Substitutions in a minibinder against a stefin-3-like protein

The binder covers a largely hydrophobic surface of a stefin-3-like protein from stingrays (Dasyatidae), formed by several strands, their neighbouring loops and the C-terminal tail. All structures and effects on binding described here are inferred by computation, and none is measured.

Target sequence: MSSTVLKADDKVKDILTKVRPAVEKKCSQKATSFEPIEYRVSEVIGTMYLVKVDTGFTHNYLHVEIYDSPCGGPFLVAQAENNMRNDHLVPLVWRE

Starting minibinder, 81 residues: ERPELLFVREKSGDVTVQVMVVPDDRRVRVTPVPAPGAVRFRFDIASAAPEVIVLFRVRRPGREPELRAAIVRDGATVTIQ

This is the structural model for those sequences.
């Protein structure tokens, strides 16, 4: 995955919107906002996005991994809650 | 709550690999295969679709986890070194 952090743009906003129901279903707290802040990207037979999402709480930023497959998707791969705004985007542990 | 993707974890030495099969509706069996100095998987697909995408998260000590992908058909093997 590229070490470059990109500011949220229309591409990642569209991708995030498509997985939002799945993300919100896994959240332990109801978000008052759902805005992507920044992301990292990796191109591997499709595109993996790692996105920082502002939920409206200062100590509950989400890190969300989303796979945009050439044959379907996007698919929610992993998420982590309770991040601070300045926590670095790092690849997540894939859990069942 | 869609059917869960199959997550398989295998390691050889200090290398750990997690596997995710895409899309999540397919009946796919992921079987570790002995491979000296490497991590290898066999894929068996019990569906009409000819191939699936498989993602690998590769963890090595002192490095950021790496993402790899492959398109596999029934009976294929993939080796991570």
């Amino acid at each position: 995955m590229s070490s470059t952090v990109l500011k949220a743009d229309d591409k990642v906003k569209d991708i995030l919107t498509k997985v939002r129901p799945a993300v919100e279903k896994k959240c332990s707290q109801k978000a008052t906002s759902f805005e992507p802040i920044e992301y990292r990207v990796s191109e591997v037979i499709g595109t993996m996005y790692l996105v920082k999402v502002d939920t409206g709480f200062t100590h509950n930023y989400l890190h969300v991994e989303i796979y945009d497959s050439p044959c379907g998707g996007p698919f929610l791969v992993a998420q982590a809650e309770n991040n601070m705004r300045n926590d670095h985007l790092v690849p997540l542990v894939w859990r069942e | 709550e869609r059917p869960e993707l199959l997550f398989v974890r295998e390691k050889s030495g200090d290398v750990t690999v997690q596997v995710m099969v895409v899309p999540d509706d397919r009946r796919v069996r992921v079987t570790p295969v002995p491979a000296p100095g490497a991590v290898r998987f066999r894929f068996d697909i019990a569906s009409a679709a000819p191939e699936v995408i498989v993602l690998f998260r590769v963890r090595r000590p002192g490095r950021e986890p790496e993402l790899r992908a492959a398109i596999v058909r029934d009976g294929a093997t993939v080796t991570i070194q």

At the start, binder Gln18, Met20, Leu55, Arg57 and Leu67 surround Trp94 in the target's tail. Binder Val22 lies against target Tyr67 and Phe75, while binder Ile53, Ala69 and Ile71 meet target Ile45. Each variant is built on, and compared with, the best design so far, called the template.

Variant 1 combines L55F, F56L, A69V and A70S, and computed binding drops sharply. In the template, binder Leu55 sits against target Tyr67 and Trp94, and binder Ala69 against target Val44 and Ile45. Larger side chains may crowd these sites, but the variant cannot be placed reliably and no substitution is isolated.

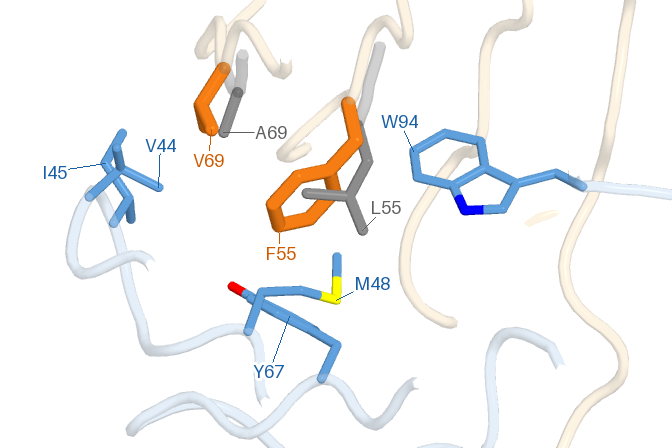
L55F and A69V near target Val44, Ile45, Tyr67 and Trp94, with old side chains gray, new ones orange and target residues blue. Only one of the repeated predictions is pictured each time, with dashes for its possible hydrogen bonds; the description keeps to bonds found in a majority of the models.

Variant 2, with E1S, M20W, L55R and F56L, is predicted to be strongly deleterious. It removes the salt bridge from binder Glu1 to target Lys25, enlarges binder Met20 beside target Val77 and Trp94, and replaces binder Leu55 with a charged residue. No dependable binding mode emerges, possibly because the hydrophobic centre accommodates the bulk or charge poorly.

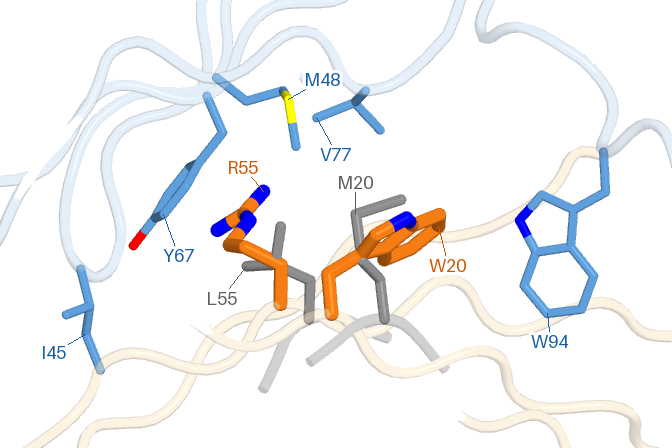
L55R and M20W near target Met48, Tyr67, Val77 and Trp94.

Variant 3 pairs R57I with R59V and gives a large predicted loss. In the template, binder Arg57 forms a salt bridge with target Glu65, hydrogen-bonds to the target's Leu92 backbone and rests on its Trp94, whereas binder Arg59 only grazes the tail. The variant's position on the target is uncertain, and either substitution could be responsible.

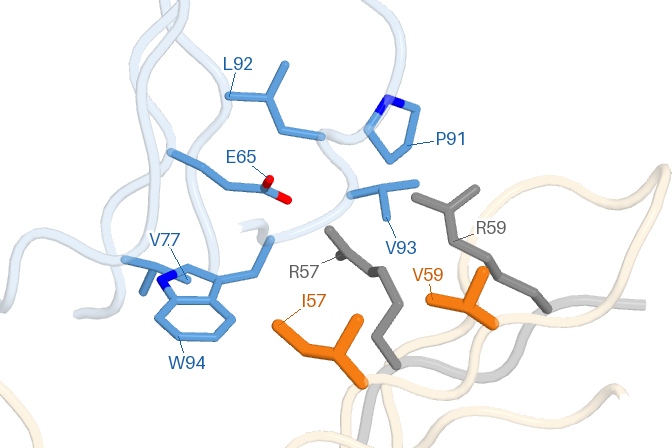
R57I and R59V near target Glu65, Pro91, Leu92 and Trp94.

Variant 4, carrying Q18M and R59F, is predicted to be neutral and is not retained. Binder Met18 still touches target Trp94 but lacks the glutamine's hydrogen bond to its backbone, and binder Phe59 finds no lasting partner. That hydrogen bond appears dispensable in this combination.

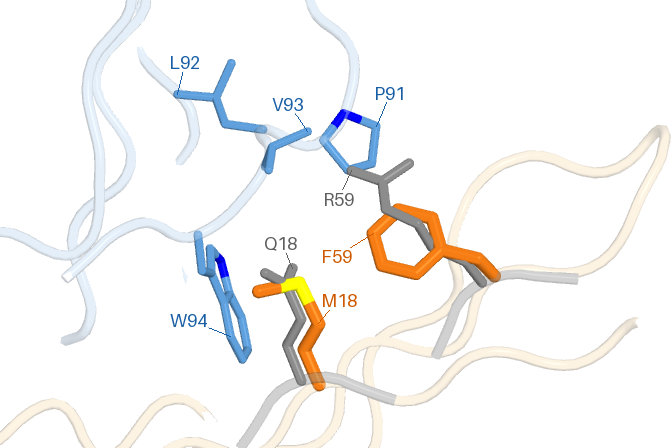
Q18M and R59F beside target Pro91, Leu92, Val93 and Trp94.

With I71V, variant 5 leaves computed binding essentially unchanged, and the template stands. Valine reaches target Ile45 as isoleucine does, suggesting that the extra methyl group adds little here.

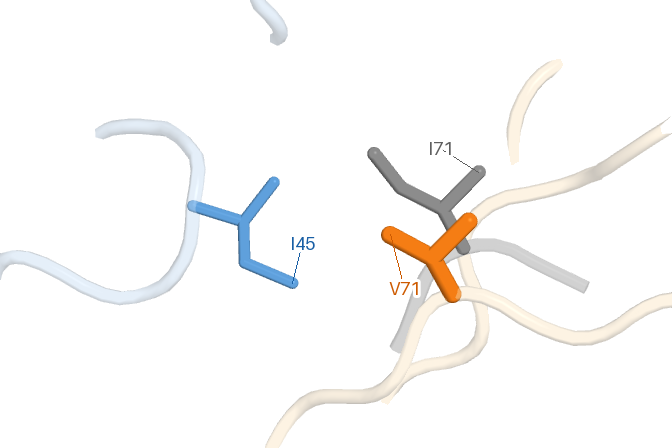
I71V beside target Ile45.

Variant 6, R57M, is predicted to improve binding. Binder position 57 gives up its salt bridge to target Glu65 and its hydrogen bond to target Leu92, and the methionine lies against target Pro91 and Trp94. Binder Arg59 also gains a hydrogen bond to the backbone of target Pro91. A flexible nonpolar chain may suit these rings better than a charged one. The isoleucine in variant 3 is nonpolar too, but it is branched and accompanies the loss of Arg59. R57M enters the template.

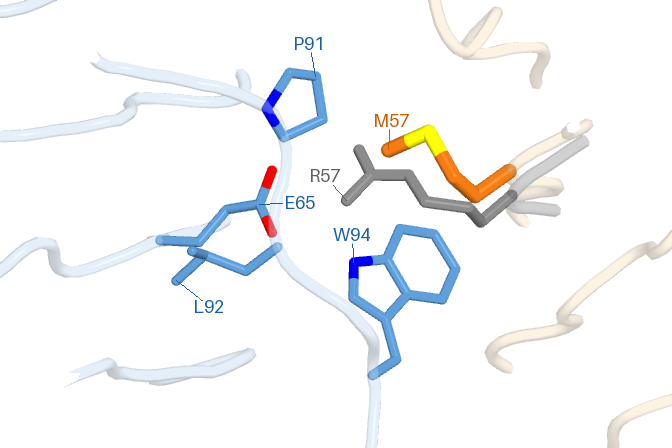
R57M among target Glu65, Pro91, Leu92 and Trp94.

Variant 7, with L55A and L67K, is far less likely to bind, by the model. Both binder leucines contact target Trp94 in the template, and Leu67 also covers target Val44 and Met48. Shortening one and charging the other probably weakens this nonpolar cluster, and no reliable complex is predicted.

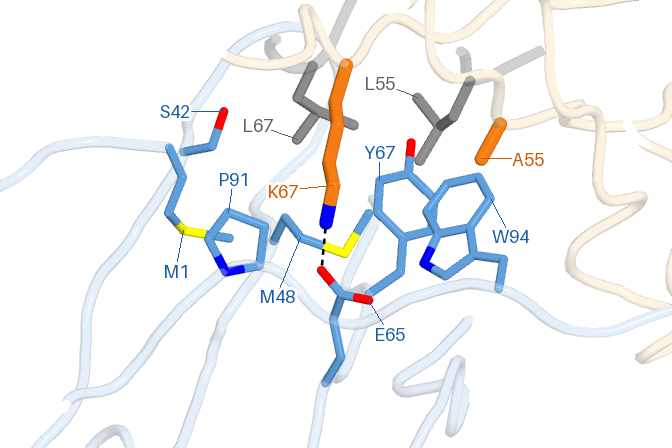
L67K and L55A near target Met48, Glu65, Tyr67 and Trp94.

Variant 8 introduces V22W, V39R, E51Q and L67Y, and computed binding goes up. Binder Trp22 keeps the valine's contacts with target Tyr67 and Phe75 and extends to target Val77. The binder's new Tyr67 retains target Met48 and Trp94, trades target Val44 for Met1, and hydrogen-bonds to target Glu65. Tyrosine plausibly suits this site by offering a ring to the nonpolar residues and a hydroxyl to the carboxylate. Binder Gln51 hydrogen-bonds to the backbone of target Cys71, where the glutamate had no steady partner, while binder Arg39 makes no lasting contact.

The binder also shifts, moving its Ile53 from target Ile45 onto target Tyr67, Ser69 and Phe75. The predicted gain belongs to the four substitutions together, and all are carried forward.

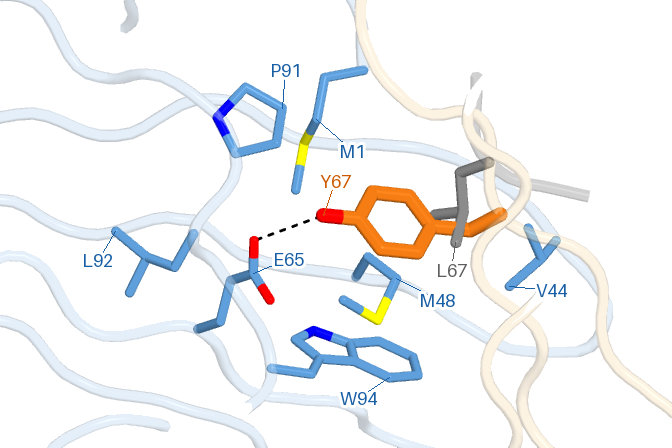
L67Y among target Met1, Met48, Glu65 and Trp94.

Variant 9, with Q18G and W22P, is predicted to impair binding. Binder Gly18 loses the hydrogen bond and nearly all contact with target Trp94, while binder Pro22 reaches target Tyr67 and Phe75 but not Val77. Both positions lie in one strand, which glycine and proline may also destabilize.

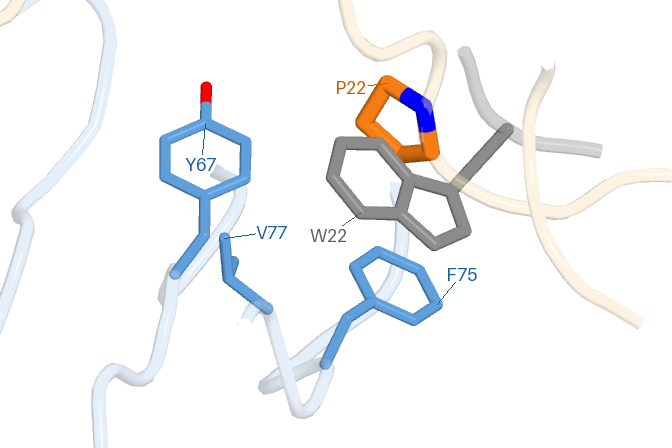
W22P beside target Tyr67, Phe75 and Val77.

Variant 10 couples W22P with Q51R, for a large predicted loss. Proline again falls short of target Val77, and binder Arg51 loses the glutamine's hold on target Cys71. Both proline variants fare worse, consistent with a useful role for binder Trp22, although neither tests it alone.

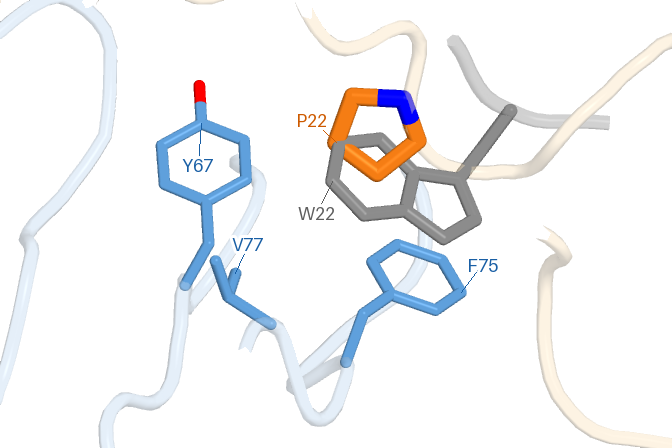
W22P against target Tyr67, Phe75 and Val77.

In variant 11, E4Y and P65A are predicted to be beneficial. Binder position 4 has no steady target contact before or after, and binder Ala65 touches target Pro91 as the proline did. Binder Tyr67 now also reaches target Pro91, while binder Gln51 loses its hydrogen bond. These small changes do not clearly explain the result. Both substitutions join the template.

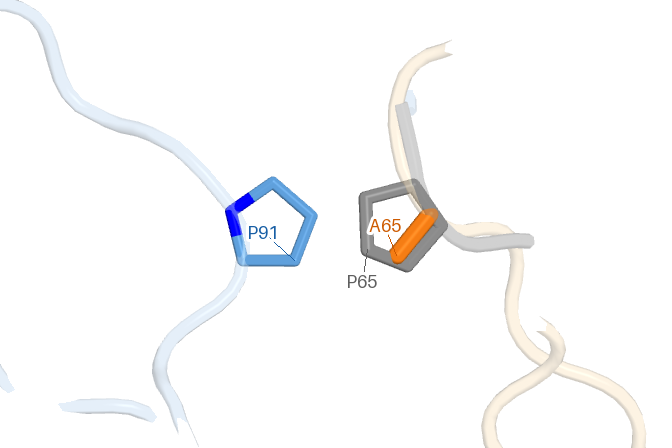
P65A beside target Pro91.

Computed binding falls steeply in variant 12, which carries F7N and Y67L. Leucine cannot reproduce the hydrogen bond from binder Tyr67 to target Glu65, and the variant has no reliable placement. Earlier templates accommodate that leucine, however, so F7N may contribute. Binder Phe7 no longer has a steady target contact, but could support the fold from its strand.

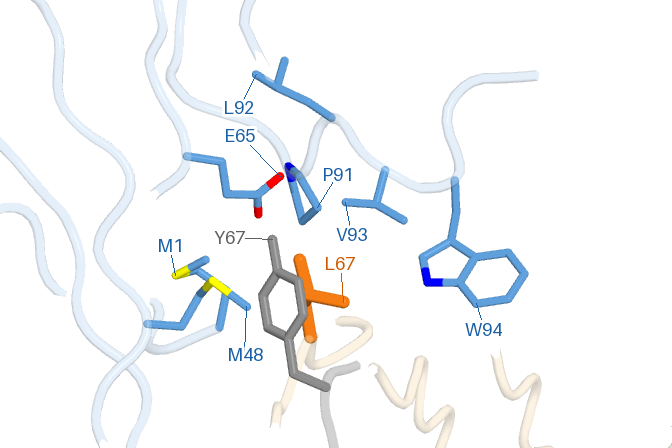
Y67L near target Met1, Met48, Glu65, Pro91 and Trp94.

Variant 13 combines I53Y, R59V, Y67W and R68W and is predicted to impair binding severely. It enlarges binder Ile53, which fits against target Tyr67, Ser69, Cys71 and Phe75. It also removes the hydroxyl of binder Tyr67 and the hydrogen bond from binder Arg59, now directed to the backbone of target Leu92. Crowding and lost polar contacts are both plausible, but no trustworthy complex is available to distinguish them.

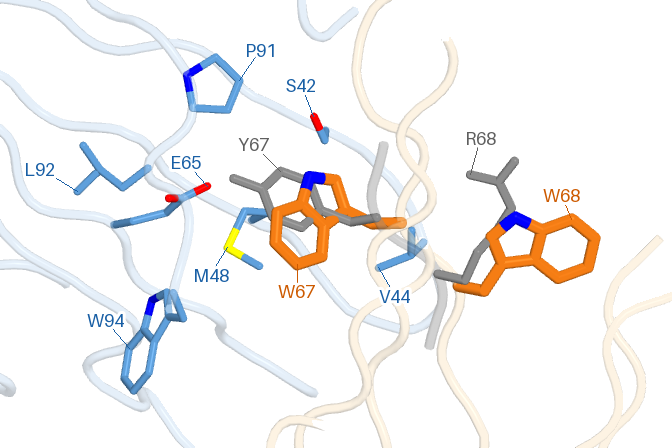
Y67W and R68W near target Val44, Met48, Glu65 and Trp94.

Variant 14, with L5K, M20I, A65G and I71A, is much less likely to bind, by the model. Binder Lys5 loses the leucine's contacts with target Trp94, Arg95 and Glu96, and binder Ile20 no longer reaches target Val77. Binder Gly65 and Ala71 only brush target Pro91 and Ile45, respectively. Thinner packing across these sites probably accounts for the decline.

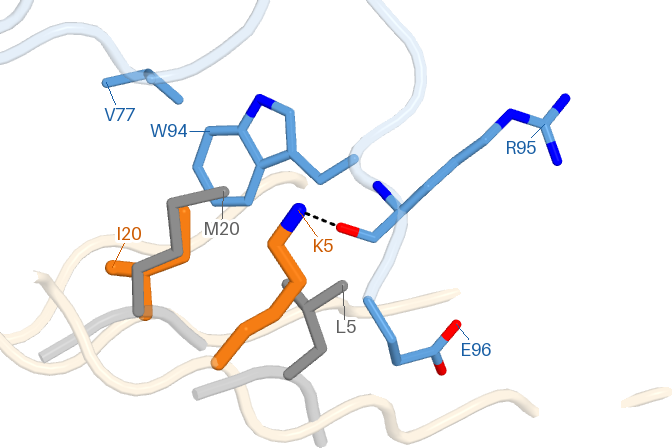
L5K and M20I near target Val77, Trp94, Arg95 and Glu96.

Variant 15, V19A, lowers computed binding. Valine and alanine alike scarcely meet target Trp94, yet binder Leu5 loses its contacts with the target's tail. The effect may be indirect, since valine favors strands and sits here between binder Gln18 and Met20, both interface residues.

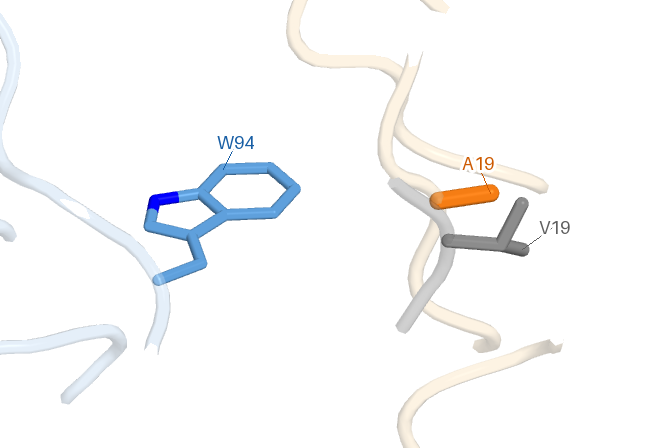
V19A near target Trp94.

For variant 16, M20K, the predicted loss is large. Lysine still lies against target Val77 and Trp94, but binder Gln51, Ile53 and Ile71 lose contact with target Cys71, Phe75 and Pro70, respectively. A charge in this nonpolar site is probably costly even when the side chain fits.

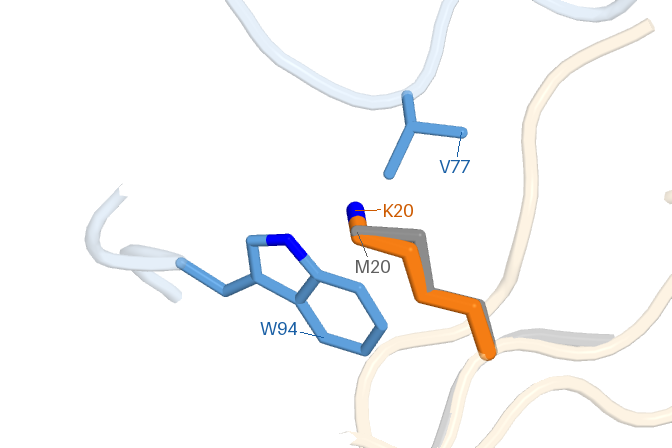
M20K beside target Val77 and Trp94.

Variant 17, G13P, is predicted to be highly deleterious. Neither residue at this binder loop position contacts the target steadily, although binder Leu5 again leaves the target's tail. Direct contacts explain little, and proline may forbid a loop conformation that glycine allows.

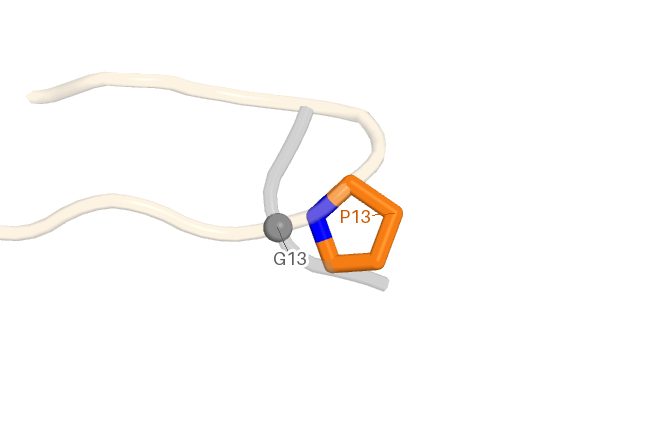
G13P, with no target residue close enough to be drawn.

The best design is variant 11, which carries E4Y, V22W, V39R, E51Q, R57M, P65A and L67Y. Its interface is modelled with confidence, and its predicted binding is far better than that of the starting design.

Final sequence: ERPYLLFVREKSGDVTVQVMVWPDDRRVRVTPVPAPGARRFRFDIASAAPQVIVLFMVRRPGREAEYRAAIVRDGATVTIQ

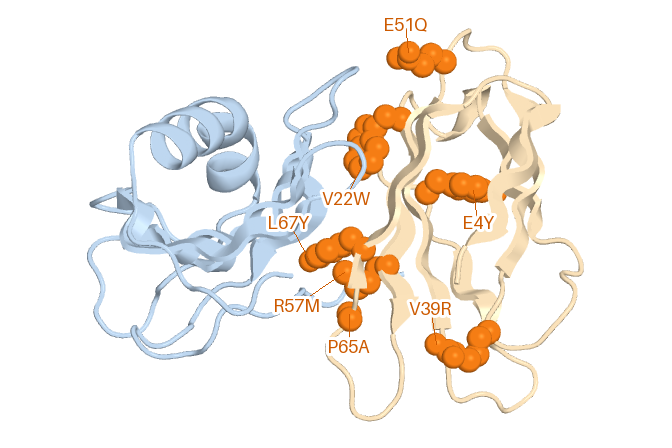
The final complex, with the target pale blue, the binder pale orange and side chains that differ from the start as orange spheres.

The predictions favor a binder that surrounds target Trp94 and nearby Met48, Tyr67 and Val77 with nonpolar side chains, here binder Leu5, Met20, Leu55 and Met57. Single substitutions support methionine over a positively charged residue at binder positions 20 and 57. Combined substitutions suggest a large aromatic at binder position 22, tyrosine at 67 to meet target Glu65, and an uncharged residue at 51, with aliphatic side chains at 53 and 71. Binder Gln18 and Arg59 add hydrogen bonds to the tail's backbone, though both are replaceable in the starting design, and binder Glu64 pairs with target Arg40. The predictions disfavor charging or trimming the hydrophobic centre, adding several bulky residues at once, and disturbing likely structural supports such as binder Gly13 and Val19.